The target is an HPt domain-containing protein from Treponema.

Target sequence: MYLDKAAAMELVDGDMEIYMSLLETFIEAYEKDEAEIDRLKVLLNASAEAVLSDDVLRENVRKTAHKIKGSSYTVGANILGDSAKNIEKFLVEPSNIKSPANIELLDGFLAKFKENYANTLKEMKAVIA

Starting binder: SEEEEAAGEAADAGLPPFFRKLGRQMRRLARMTRALADVDPREARRAQRILTTAQNFFSLVSN

The predicted pose of the binder on its target:
């Protein structure tokens, strides 16, 4: 269950109209806003090797993960939020950045986020349809 | 009022187009909270809680 609608309804006190608006805004931000699409693509296509070796790319990935973490939790997308949180937490710890042995761990977090993003958006669209 | 709606529409024009529906809902909730504060405080608090959720989401997505 990528979208916990019951938990989300508690956050909006059962107001389905607001909840539908939140979901629509999330979907449209990442499918219709060029700037947000570009930021999302950077995260979805990032390799752990590139992220660990490029400070600018790393900060852009961290910021995008932070944003998606918070907005995901707000709409009940806790699985996506948790996967974004794992990326952000990994990247804010300097010892992780300095240890190339962590490439496989970060690759796993990035791959899991990509999978969770696709499945979460599919469920969001099903609610709106 | 016409000035209030025009101000709300002008503020929405400064945002990405996909925020307009959410912006209208947030303004509706703000009006409900004010209108109900002394008449039905429980419903006013409910409207305020929902508004807070929408505002937090808006802040996250717009930053």

None of these binders has been made or assayed, so every structure and outcome is a computed prediction.

Problem: Binder L22, in helix 2, rests against the target's own L22. What does the mutation L22R do?

Solution: It ranks far worse, with no reliable bound pose. A charged arginine probably fits poorly against a nonpolar leucine. The starting binder remains the template, the best design so far, which changes only when a round improves on it.

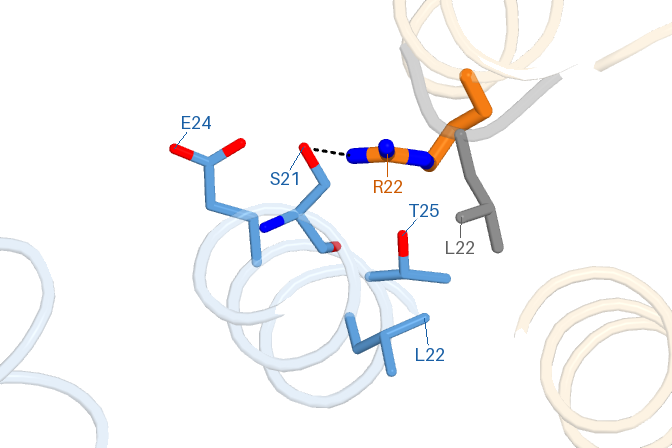
L22R, with the old side chain gray, the new one orange, and target S21, L22, E24 and T25 blue. Each close-up shows one of several predicted models, with close polar atoms joined by dashes; the text follows the consensus of the predictions, so the two can differ.

Problem: In helix 3, binder I50 nestles against target V12, D13 and I18. How does I50W fare?

Solution: The variant is predicted to bind far worse, and its placement is uncertain. Tryptophan is also hydrophobic, but likely too bulky here.

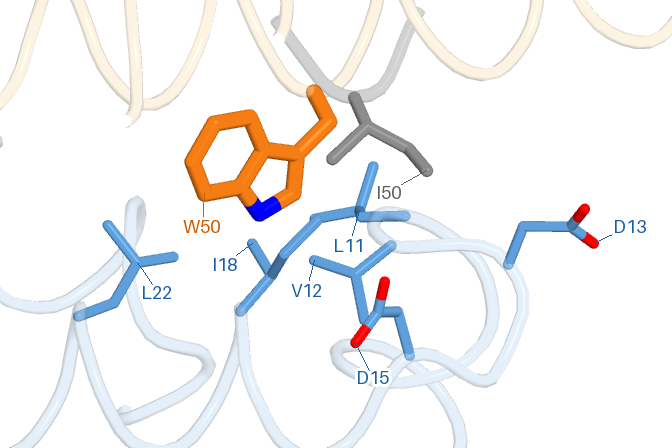
I50W near target V12, D13 and I18.

Problem: Further along helix 3, binder F57 contacts target L22, T25, F26, S71, T74 and V75, while binder L60 meets target G70 and S71. What follows from F57I with L60I?

Solution: The pair is predicted to diminish binding sharply, leaving no dependable pose. Isoleucine may not fill the aromatic ring's space, though either mutation could be responsible.

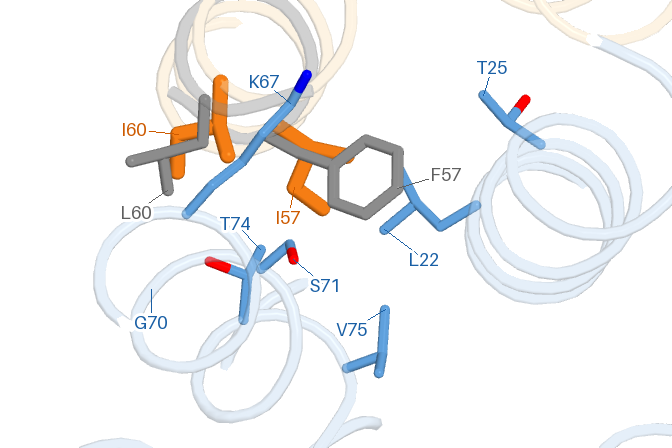
F57I and L60I, overlaid on the template's pose, near target L22, T25, G70, S71 and T74.

Problem: Binder R46, in helix 3, lies against target D13 and hydrogen-bonds to its backbone. Where does R46Q rank?

Solution: It ranks worse and cannot be placed with confidence. Shorter and uncharged, glutamine may lack both the reach and the attraction to this acidic loop.

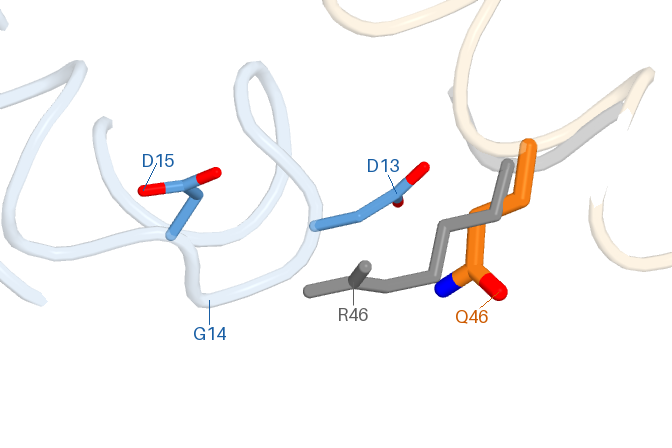
R46Q beside target D13, G14 and D15.

Problem: Binder F18, in helix 2, covers target T25, E28, A29 and D33, and binder A54, in helix 3, grazes target L22. What happens with F18M and A54K?

Solution: This round ranks far worse, with no clear binding geometry. Losing the ring or bringing a charge near the target's leucine could each explain it.

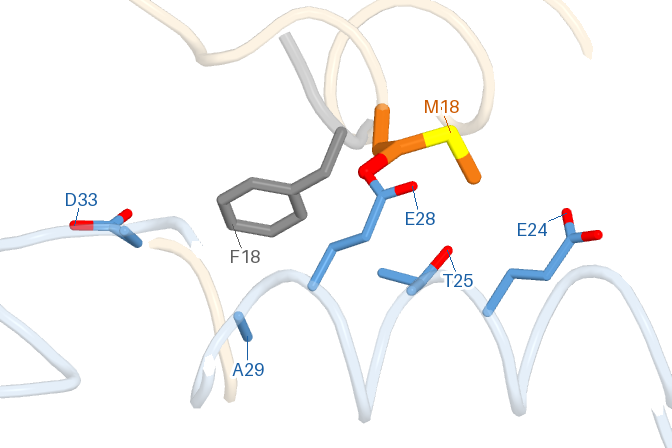
F18M with target T25, E28, A29 and D33.

Problem: Binder Q25, in helix 2, touches target E17 and I18, while binder R49, in helix 3, forms a salt bridge with target D13. What about Q25V with R49L?

Solution: Together they are predicted to diminish binding greatly, and no trustworthy pose emerges. Nonpolar side chains may suit these acidic neighbours poorly.

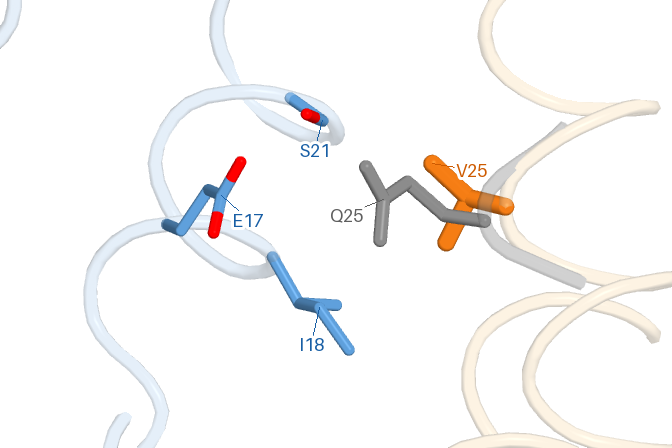
Q25V near target E17, I18 and S21.

Problem: Binder L29, in helix 2, leans on target I18, and binder L60 on target G70 and S71. How do L29Y and L60P compare with the template?

Solution: The pair ranks worse, with its pose in doubt. Proline tends to disrupt helices and is the likelier cause, but this round cannot separate the two.

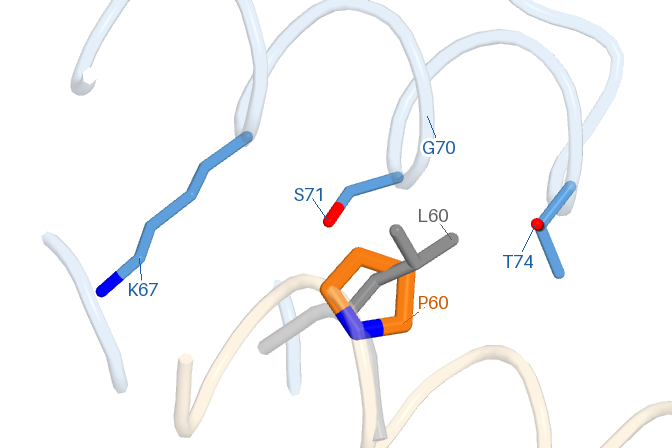
L60P near target K67, G70, S71 and T74.

Problem: Binder T53, in helix 3, touches target L11 and hydrogen-bonds to its backbone. What is the effect of T53V?

Solution: It is predicted to boost binding and enters the template. Valine loses the hydrogen bond and only brushes target L11, V12 and T74. Elsewhere, binder F18, L22 and R28 gain interactions with target T25, S21 and E17 respectively, while binder L60 and V61 lose theirs with target S71 and K67. A methyl in place of the hydroxyl may suit the largely nonpolar surroundings and let the binder settle differently.

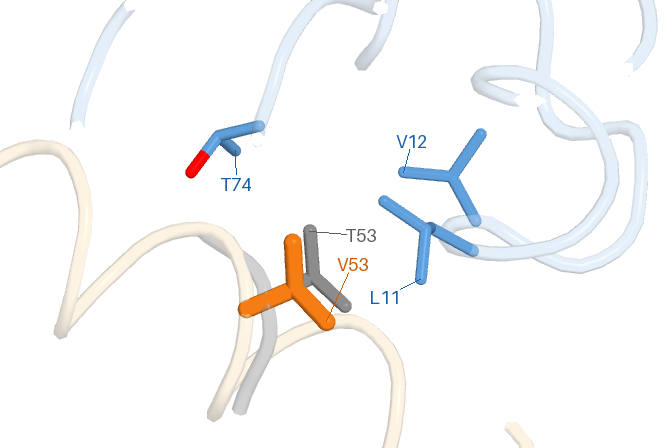
T53V beside target L11, V12 and T74.

Problem: Binder F18 lies over target T25, E28, A29 and D33, and binder F57 fills the patch around target F26 and V75. What comes of F18G with F57R?

Solution: The variant ranks far worse and has no convincing pose. Glycine removes a side chain and arginine probably buries a charge, so both may contribute.

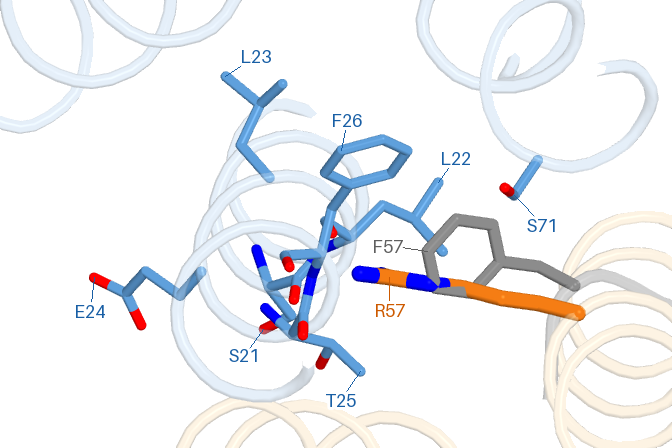
F57R, overlaid on the template's pose, near target L22, T25, F26 and S71.

Problem: In helix 2, binder F19 contacts target T25, and binder L29 contacts target I18. How does F19M with L29Y rank?

Solution: It ranks better, and both mutations carry forward. Binder M19 makes no lasting contact, but binder Y29 hydrogen-bonds to target D15, and binder Q25 to target E17. Some interactions disappear, including binder R28's salt bridge to target D15. Tyrosine's hydroxyl plausibly suits the acidic loop, although its share is not isolated.

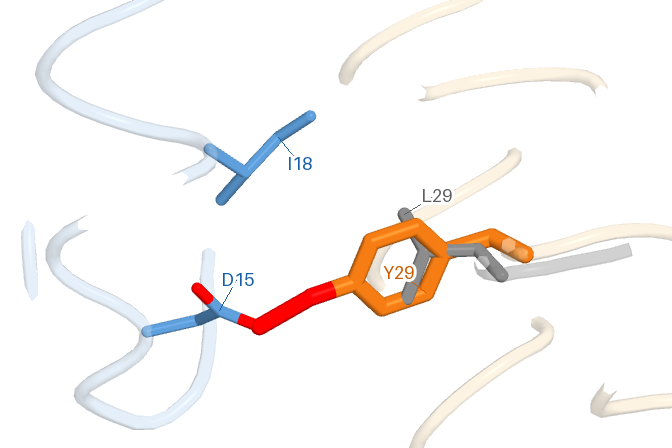
L29Y with target D15 and I18.

Problem: Neither M19 nor G23, in the binder's helix 2, keeps in contact with the target. What do M19H and G23R do?

Solution: The variant is predicted to bind far better and becomes the template. Binder H19 lies against target T25, E28 and A29 and hydrogen-bonds to that glutamate. Binder P16 also reaches target E28, while binder F18 shifts from target A29 and D33 toward E24. Binder R23 finds no steady partner. Histidine's polar ring may anchor this edge, and replacing glycine may stabilize the helix.

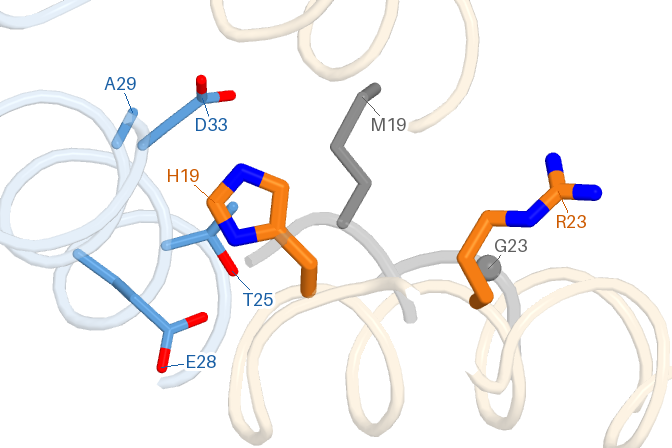
M19H and G23R, with target T25, E28, A29 and D33.

Problem: Binder R28, in helix 2, forms a salt bridge with target E17. What does the charge reversal R28E do?

Solution: The ranking is about the same, so the template keeps arginine. The new glutamate has no stable contact, suggesting that the bridge contributes little.

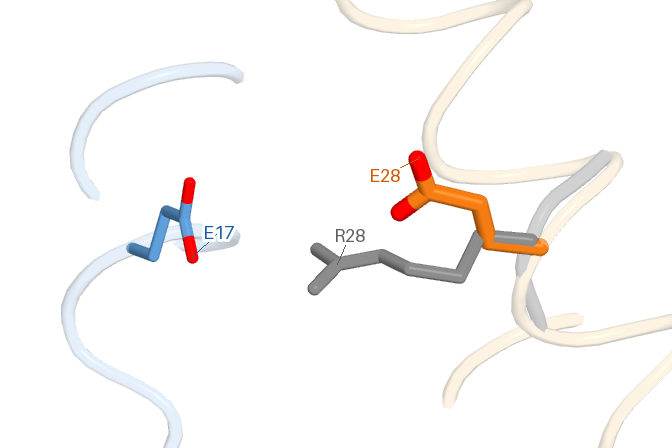
R28E near target E17.

Problem: In helix 2, binder P17 skims target E28, while binder Q25 touches target I18 and hydrogen-bonds to target S21. How do P17H and Q25N fare?

Solution: They rank worse. Binder H17 has no steady partner, while binder N25 keeps glutamine's contacts and adds a hydrogen bond to target E17's backbone. Binder K21, L22 and R28 gain interactions too, but P16 and F18 lose some, which may outweigh the gains.

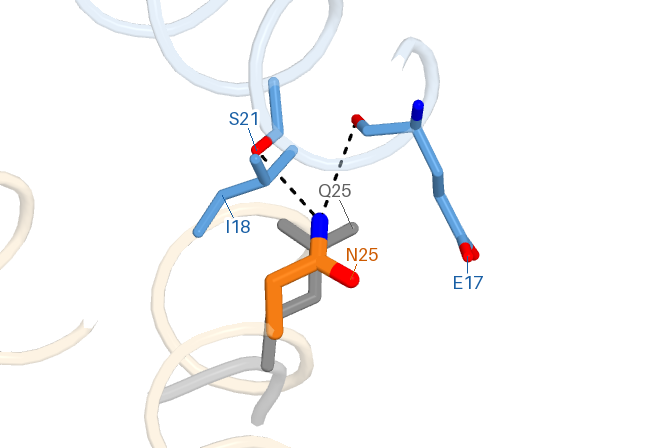
Q25N beside target E17, I18 and S21.

Problem: Binder V53 brushes target L11, V12 and T74, and binder L60 now rests on target K67, G70 and S71. What happens with V53I and L60K?

Solution: The pair is predicted to bind far worse. Isoleucine keeps the same light contacts, but lysine retains only target G70. Lost packing and repulsion from target K67 are plausible causes, though the larger isoleucine may also matter.

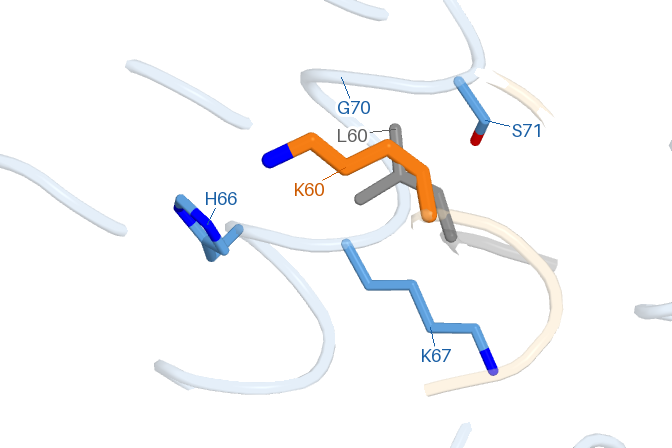
L60K near target H66, K67, G70 and S71.

Problem: Binder V61, in helix 3, only just reaches target T25, F26, A29, E36 and S71. Where does V61I rank?

Solution: It ranks about level and is not kept. Isoleucine sits more snugly against target T25 and A29, apparently to little benefit.

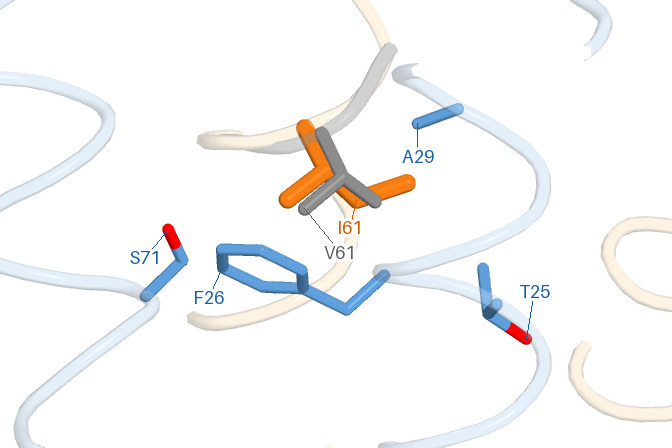
V61I with target T25, F26, A29 and S71.

Problem: Binder R49 pairs with target D13, and N63, in the binder's terminal loop, grazes target E36 and R39. What follows from R49H with N63D?

Solution: Predicted binding is essentially unchanged, and the template stands. Binder H49 hydrogen-bonds to target L11's backbone as binder R46 takes over the salt bridge to target D13. Binder D63 pairs with target R39 but approaches the like-charged target E36. Gains and losses may cancel.

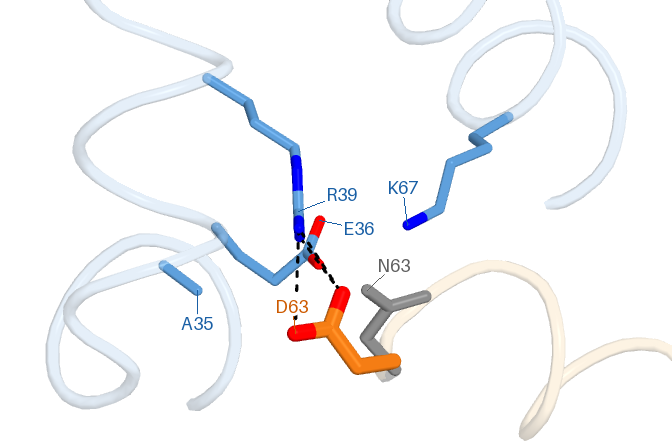
N63D near target E36 and R39.

Problem: Binder R28 bridges to target E17, and binder L60 contacts target K67, G70 and S71. What do R28F and L60W do?

Solution: The variant ranks worse. Phenylalanine makes no stable contact, while tryptophan keeps leucine's partners and adds target H66. Since R28E loses the same bridge harmlessly, tryptophan's bulk is a suspect, but the contacts do not explain the result.

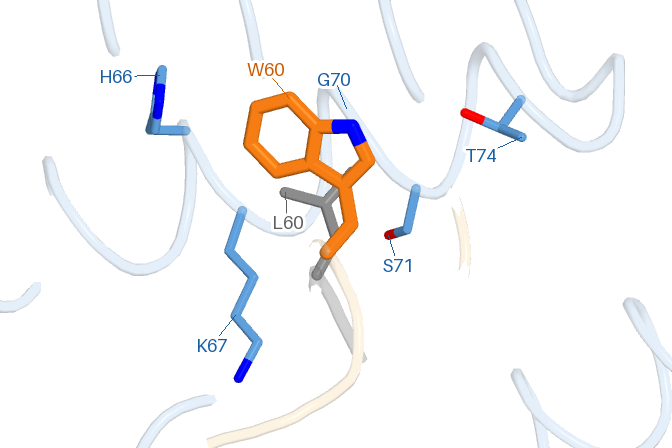
L60W beside target H66, K67, G70 and S71.

The best design overall carries F19H, G23R, L29Y and T53V, and is predicted to bind far better than the start.

Final binder: SEEEEAAGEAADAGLPPFHRKLRRQMRRYARMTRALADVDPREARRAQRILTVAQNFFSLVSN

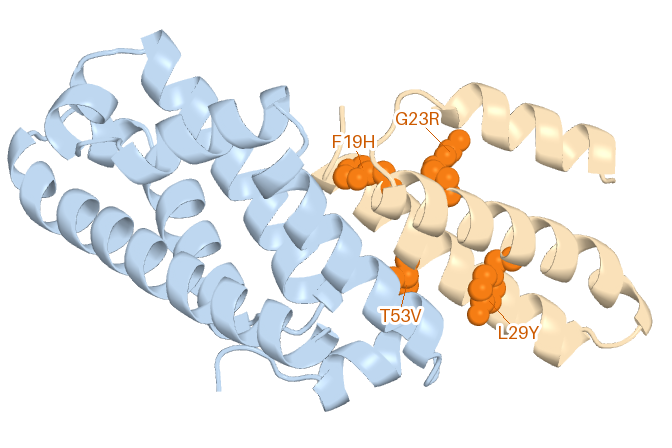
The final complex, with the target pale blue, the binder pale orange and the changed side chains as orange spheres.

Against this target, the predictions favor a hydrophobic centre of closely fitted side chains: binder L22, I50 and aromatic F57 against target V12, I18, L22, F26 and V75, flanked by binder V53 and L60. Around it, they favor polar partners for the target's acidic residues: binder H19 for target E28, Y29 for target D15 and R46 for target D13. Support for H19, R23 and Y29 comes from paired mutations.

Binder positions 28 and 61 tolerate some change, and extra contacts alone do not ensure a better rank. The predictions disfavor charge or excess bulk in the centre, proline in helix 3, and combinations that remove the ring of binder F18 or F57 or replace binder Q25 or L60.